Interviewer: A glutamate on one of the target's helices meets four consecutive residues of the starting nanobody's CDR2 loop. The target is a CRM domain-containing protein from Treponema.

Its sequence is: MIELTSKQRKILERHAQPLNPLAQIGKERFNEEQAAQISRLLDEHELVKVRYNIVRNMAEGENATDLKRELDKLIEQYTNSTHVRTIGNVAVFYRAAKEPENRKFEKELSKA

The starting nanobody is: EVQLVESGGGLVQAGGSLRLSCVASGINSIMLLMAWYRQPPGNERDWVATIRIFTTKYADSVKGRFTVSRDNAKNTLYLQMNSLEPEDTATYYCWDGILQIWGQGTLVTVSS

A model of the two together, with the target as the first chain:
Amino acid sequence: MIELTSKQRKILERHAQPLNPLAQIGKERFNEEQAAQISRLLDEHELVKVRYNIVRNMAEGENATDLKRELDKLIEQYTNSTHVRTIGNVAVFYRAAKEPENRKFEKELSKA
Amino acid sequence: EVQLVESGGGLVQAGGSLRLSCVASGINSIMLLMAWYRQPPGNERDWVATIRIFTTKYADSVKGRFTVSRDNAKNTLYLQMNSLEPEDTATYYCWDGILQIWGQGTLVTVSS
């Protein structure tokens, strides 16, 4: 995974804004199969929105923000991607495509 | 379909130790948010400890004596209880914060 500057994050967030979430973390929890699904979406799209449905029914005494931050990190680790931003219950992840010819954002990010 | 089953309770002398187990059946995923609660006889259910993806928290009354751990391969949550006191006598419950379900409980009795 790569570290992003604030300017790079803004670039990716703008590109992500019109996208619909393509994956979600629901009541069935996060597992390796869901991680593989997200990884395949990242290979195809490089930017993927993931909806966190599990935080809607937060546990007594727990802070939804803390759980989302830990889930952001967990997904980064399992998909080898970079968390861009989470707003509300929607998280954005970035990973450059393996094939250089499929990379949509690399030049723009390098100029930032 | 998902069930939580606690075990490991029993009678123990003050100063002793017990290890409780909570097996989650019907799901094979990473435990995102789990907790232990206890209900002393004739009292309300009290929070004991919480385990998230990367963080564990404890009630002040059990800090240093109790340790929560998990084995994701076995879908099992553990509560190691050391230096037990008569005030720890309670029915102990496992709780899944994502599914908001409870186990049926396991009784721990600490005698002086």

How should we read what follows?

Designer: Structures and outcomes alike are computed, and none is a laboratory measurement. Numbering runs sequentially along each chain, with no antibody scheme, and that glutamate is E70. Mutations are always in the binder, and the partners they touch belong to the target.

Interviewer: The first step is L33P in CDR1, where leucine rests against M58 and E62. What happens?

Designer: It ranks far worse, and no reliable binding arrangement is predicted. Proline restricts the backbone and lacks an amide hydrogen, so it may distort this segment.

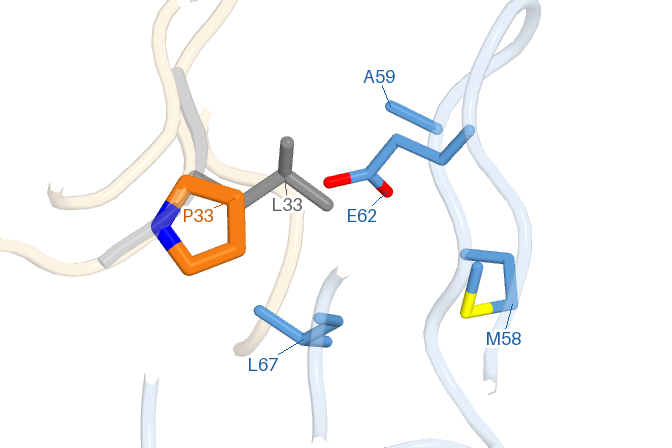
L33P near target M58 and E62, with the old side chain gray, the new one orange and target residues blue. Here and below, any dashes link polar atoms that lie close in one sampled model; the text goes by what most predictions agree on, which may be fewer bonds.

Interviewer: What about L32T with T55I? L32 touches L71, and T55 hydrogen-bonds to E70.

Designer: The pair ranks far worse, with no dependable model of the complex. Threonine offers less hydrophobic surface and isoleucine has no hydroxyl to offer E70, so either could be responsible.

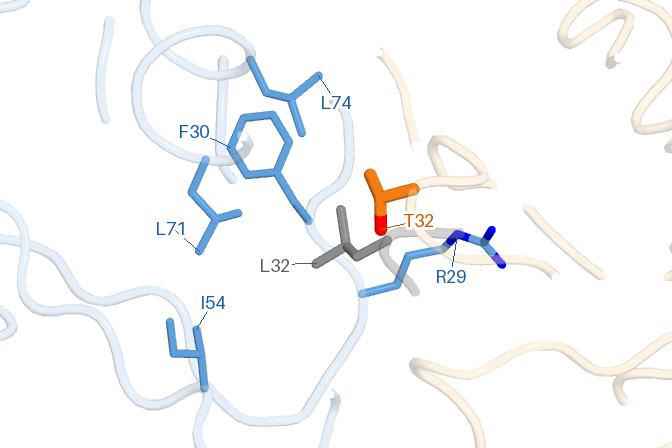
L32T among target F30, I54, L71 and L74.

Interviewer: Next come L33Y and R52L. L33 lies against M58 and E62, while R52 touches L67 and forms salt bridges with E62 and E70.

Designer: This ranks better and becomes the working design. Y33 keeps M58 and hydrogen-bonds to N63, and L52 lies along D66 and E70. Binder K57 also bonds to N63, while binder W95 leaves A59. Even acidic side chains have carbon stems, which may suit leucine, but this step cannot separate the two mutations.

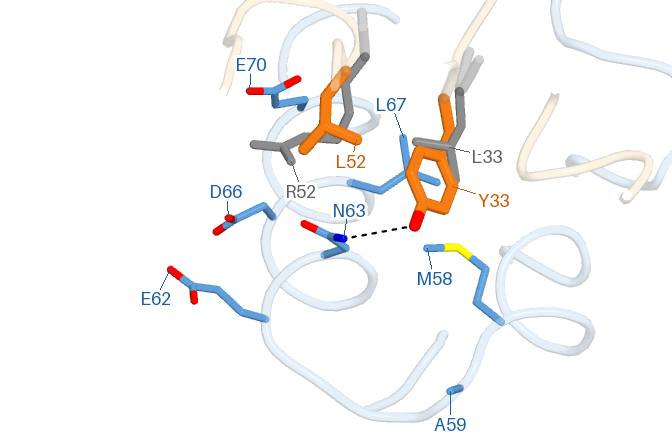
R52L and L33Y with target M58, N63, D66 and E70.

Interviewer: And I27D with I98G? I27 only grazes R29, and I98, in CDR3, sits against I54.

Designer: The result ranks better, so both carry forward. D27 has no stable partner, and G98 just brushes K27 and I54. However, binder M31 gains R29, and binder L32 gains F30 and I54, although Y33 loses N63 and binder F54 loses Q77. Perhaps the pair lets CDR1 settle more closely.

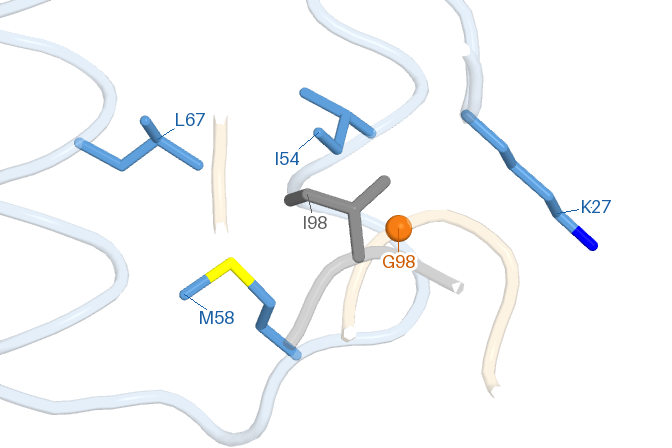
I98G beside target K27 and I54.

Interviewer: How do I30W and L52I fare? I30 touches L74 and Y78 and shares a backbone hydrogen bond with target F30. L52 touches D66 and E70.

Designer: Together they rank far worse. W30 keeps the bond and Y78 but shifts from L74 toward F30, N31 and E32, and I52 trades D66 for L67. Binder M31 loses R29, and L32 loses I54 and L71. The large ring may displace CDR1, though isoleucine could contribute.

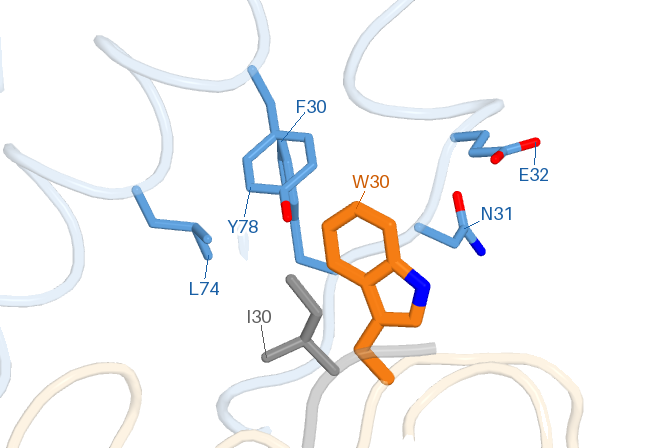
I30W with target F30, N31, E32, L74 and Y78.

Interviewer: M31L changes a CDR1 methionine that leans on R29. What follows?

Designer: That design ranks far worse. L31 finds no lasting contact, and binder L32, I53 and K57 lose I54, L67 and N63 respectively, despite a few gains elsewhere. Flexible methionine probably follows the arginine in a way branched leucine cannot.

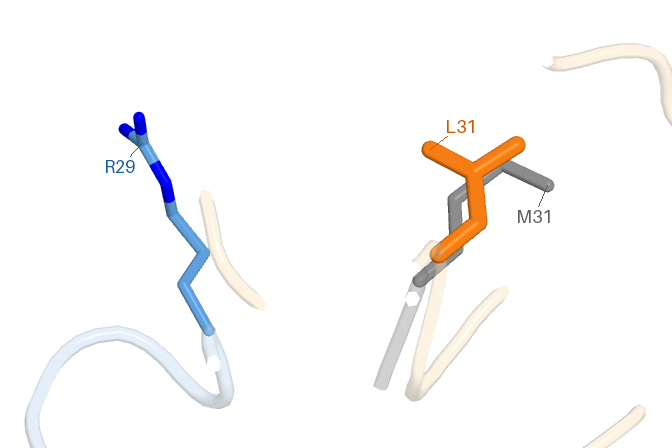
M31L beside target R29.

Interviewer: Consider I30L with Q100D. I30 has its backbone bond plus L74 and Y78, while Q100 in CDR3 hardly reaches N57.

Designer: They rank far worse. L30 keeps the bond and L74 but loses Y78, and D100 remains marginal. Isoleucine's shape may fit better here, though the added charge could also matter.

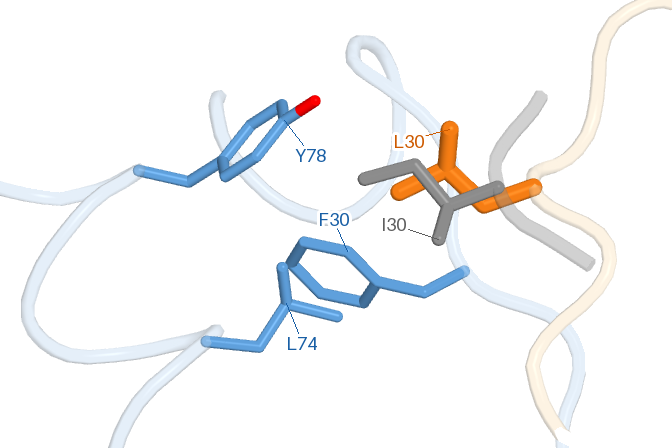
I30L against target F30, L74 and Y78.

Interviewer: What does L52N do to the leucine lying along D66 and E70?

Designer: It ranks far worse, and the nanobody cannot be placed with confidence. Asparagine is close to leucine in size but polar, which suggests that the position needs nonpolar surface.

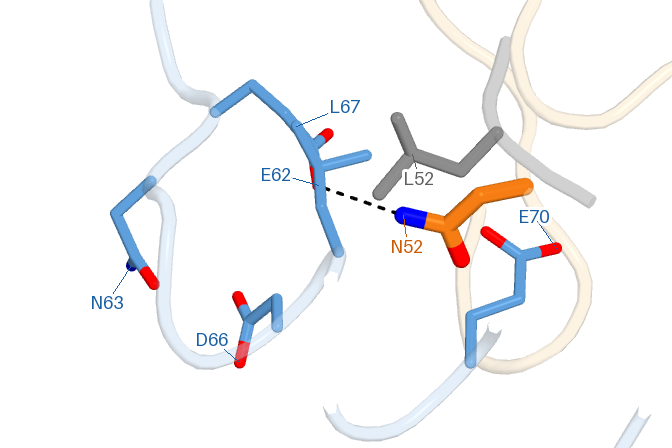
L52N near target D66, L67 and E70.

Interviewer: Take I53F with G98L. I53 touches L67, E70, L71 and L74, and its backbone bonds to E70. G98 skims K27 and I54.

Designer: This step ranks far worse. F53 keeps the bond but packs only against L74, and L98 makes only glancing contacts. CDR1 rearranges, with M31 losing R29 and L32 trading F30 and I54 for L74. Extra bulk at either position may spoil the fit.

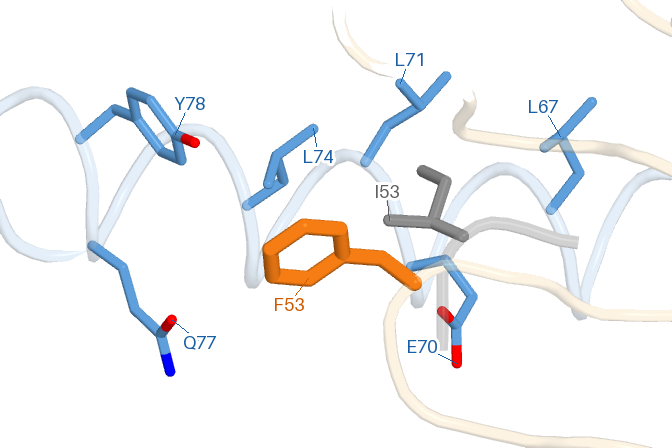
I53F facing target L67, E70, L71 and L74.

Interviewer: Then I30F with I53L? I30 sits on L74 and Y78, and I53 spans the helix from L67 to L74.

Designer: The combination ranks far worse. Both backbone bonds survive, and the new phenylalanine touches target F30, L74 and Y78. But L53 packs against L74 alone, and binder M31, L32 and F54 each lose a contact. Shape seems to matter beyond hydrophobicity, though neither mutation is isolated.

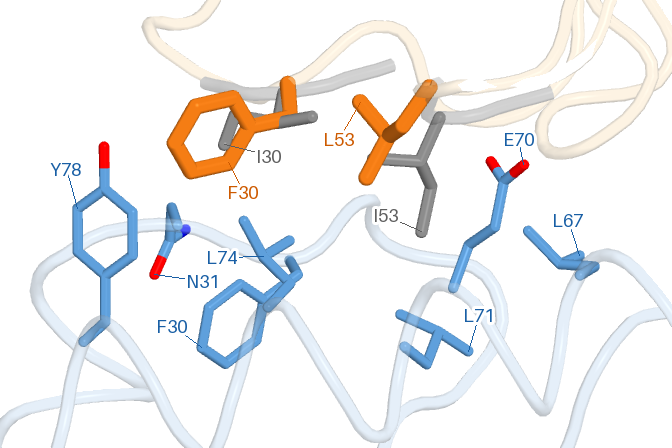
I30F and I53L with target F30, L67, L71, L74 and Y78.

Interviewer: What of S29E with I30L? S29 rests on target R29, and I30 has L74, Y78 and its bond to F30.

Designer: That ranks worse. E29 touches R29 and hydrogen-bonds to its backbone, but L30 loses the F30 bond and retains only faint contacts. The new bond apparently cannot make up for a loosened neighbor.

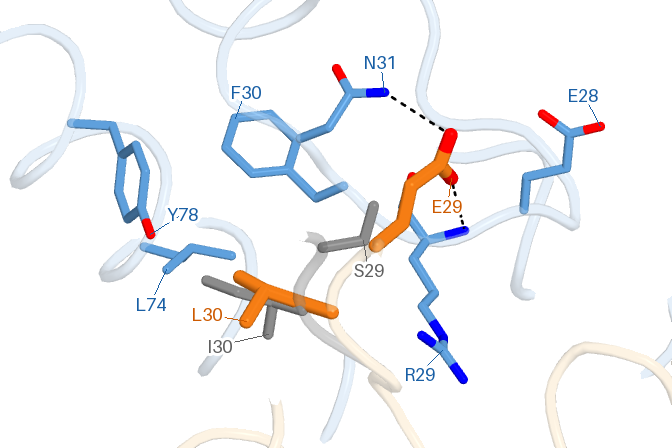
I30L and S29E near target R29, F30, L74 and Y78.

Interviewer: T50Y replaces a CDR2 threonine that scarcely meets N63. How does it compare?

Designer: It ranks far worse. Y50 hydrogen-bonds to N63 and D66, but binder K57 loses its own bond to N63, and binder F54 loses K73. Tyrosine may be displacing a more useful partner.

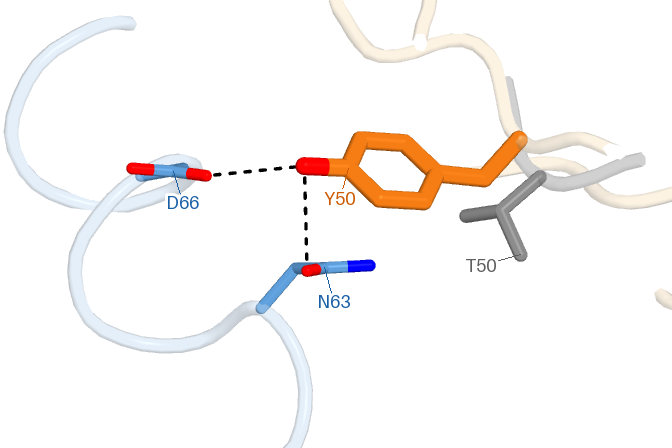
T50Y beside target N63 and D66.

Interviewer: L52R puts the original arginine where leucine touches D66 and E70. What is the outcome?

Designer: The reversal ranks far worse. The salt bridges to E62 and E70 return, but M31 loses R29, L32 loses L71 and I53 loses L67. This single mutation supports leucine in the working design, probably because arginine disturbs the surrounding packing.

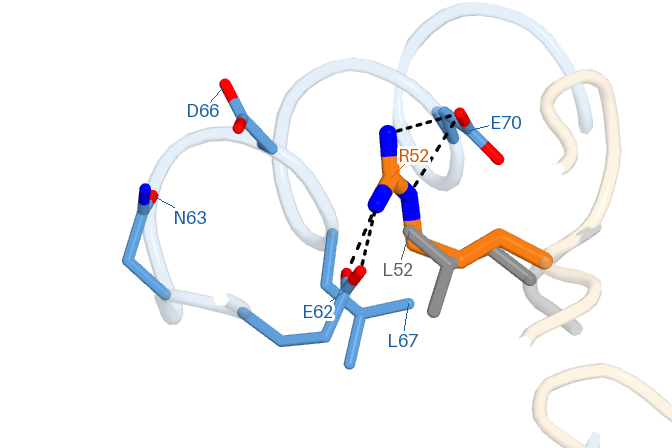
L52R with target E62, D66, L67 and E70.

Interviewer: Suppose T50Y comes with G98A. T50 lightly touches N63, as G98 does K27 and I54.

Designer: The pair ranks far worse. Y50 bonds to N63, and A98 settles against I54. Since T50Y alone also ranks far worse, we learn only that alanine does not rescue it.

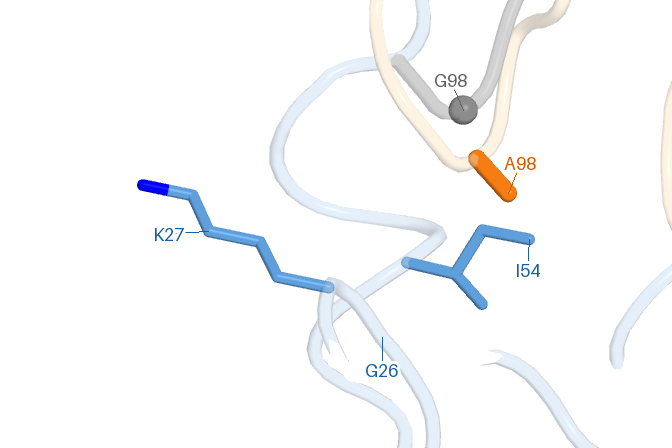
G98A near target G26, K27 and I54.

Interviewer: And S29G, at the serine resting on R29?

Designer: It ranks better and joins the working design. G29 only brushes R29, F30 and N31, and binder L32 loses F30, so the contacts do not explain the gain. Glycine may allow a more comfortable backbone shape beside I30.

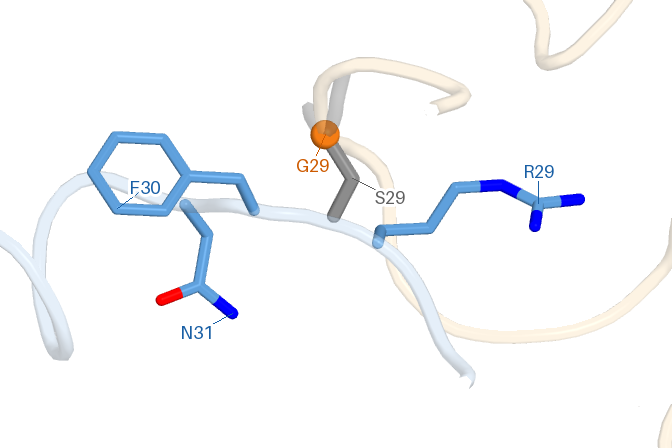
S29G beside target R29, F30 and N31.

Interviewer: What happens with G29W, where glycine has those light contacts with R29, F30 and N31?

Designer: Tryptophan ranks worse, so glycine stays. W29 reaches N31, E32 and Y78, but the added surface may be worth less than the loop's freedom.

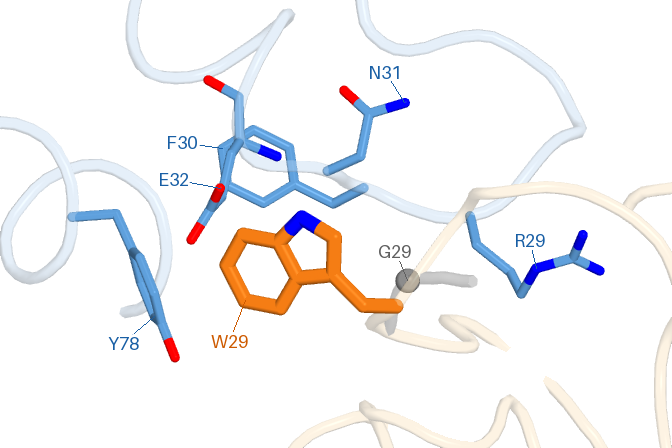
G29W with target N31, E32 and Y78.

Interviewer: Which design is best overall?

Designer: The one carrying I27D, S29G, L33Y, R52L and I98G. It ranks far better than the start, and its interface is predicted with confidence.

Its sequence is: EVQLVESGGGLVQAGGSLRLSCVASGDNGIMLYMAWYRQPPGNERDWVATILIFTTKYADSVKGRFTVSRDNAKNTLYLQMNSLEPEDTATYYCWDGGLQIWGQGTLVTVSS

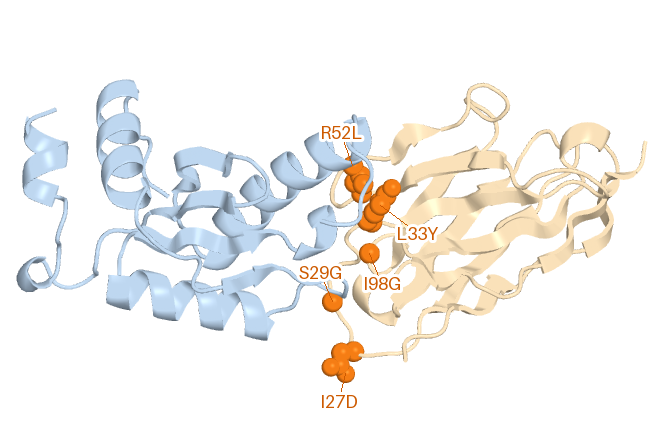
The final complex, with the target pale blue, the binder pale orange and side chains that differ from the start as orange spheres.

Interviewer: So what does this target want from a binder?

Designer: The predictions favor closely fitted hydrophobic side chains around a few hydrogen bonds. In CDR2, L52, I53 and F54 cover the target helix from D66 to L74, while target E70 bonds to T55 and the backbones of I53 and F54. In CDR1, I30 pairs with the backbone of target F30 and touches L74 and Y78. Flexible M31 lies on R29, L32 on I54 and L71, and Y33 on M58. Binder L99 adds packing on K27 and E28, and the salt bridges come from binder K57, with E62 and D66, and binder D96, with R29.

They also favor glycine at binder position 29, and perhaps at 98, which never changes alone. They disfavor proline at 33, leucine at 31, tyrosine at 50, and arginine or asparagine at 52. Every design that replaces I30 or I53 ranks worse, usually far worse, though always with a second mutation. On this surface, a new hydrogen bond or salt bridge is not expected to pay if it unsettles the neighboring contacts.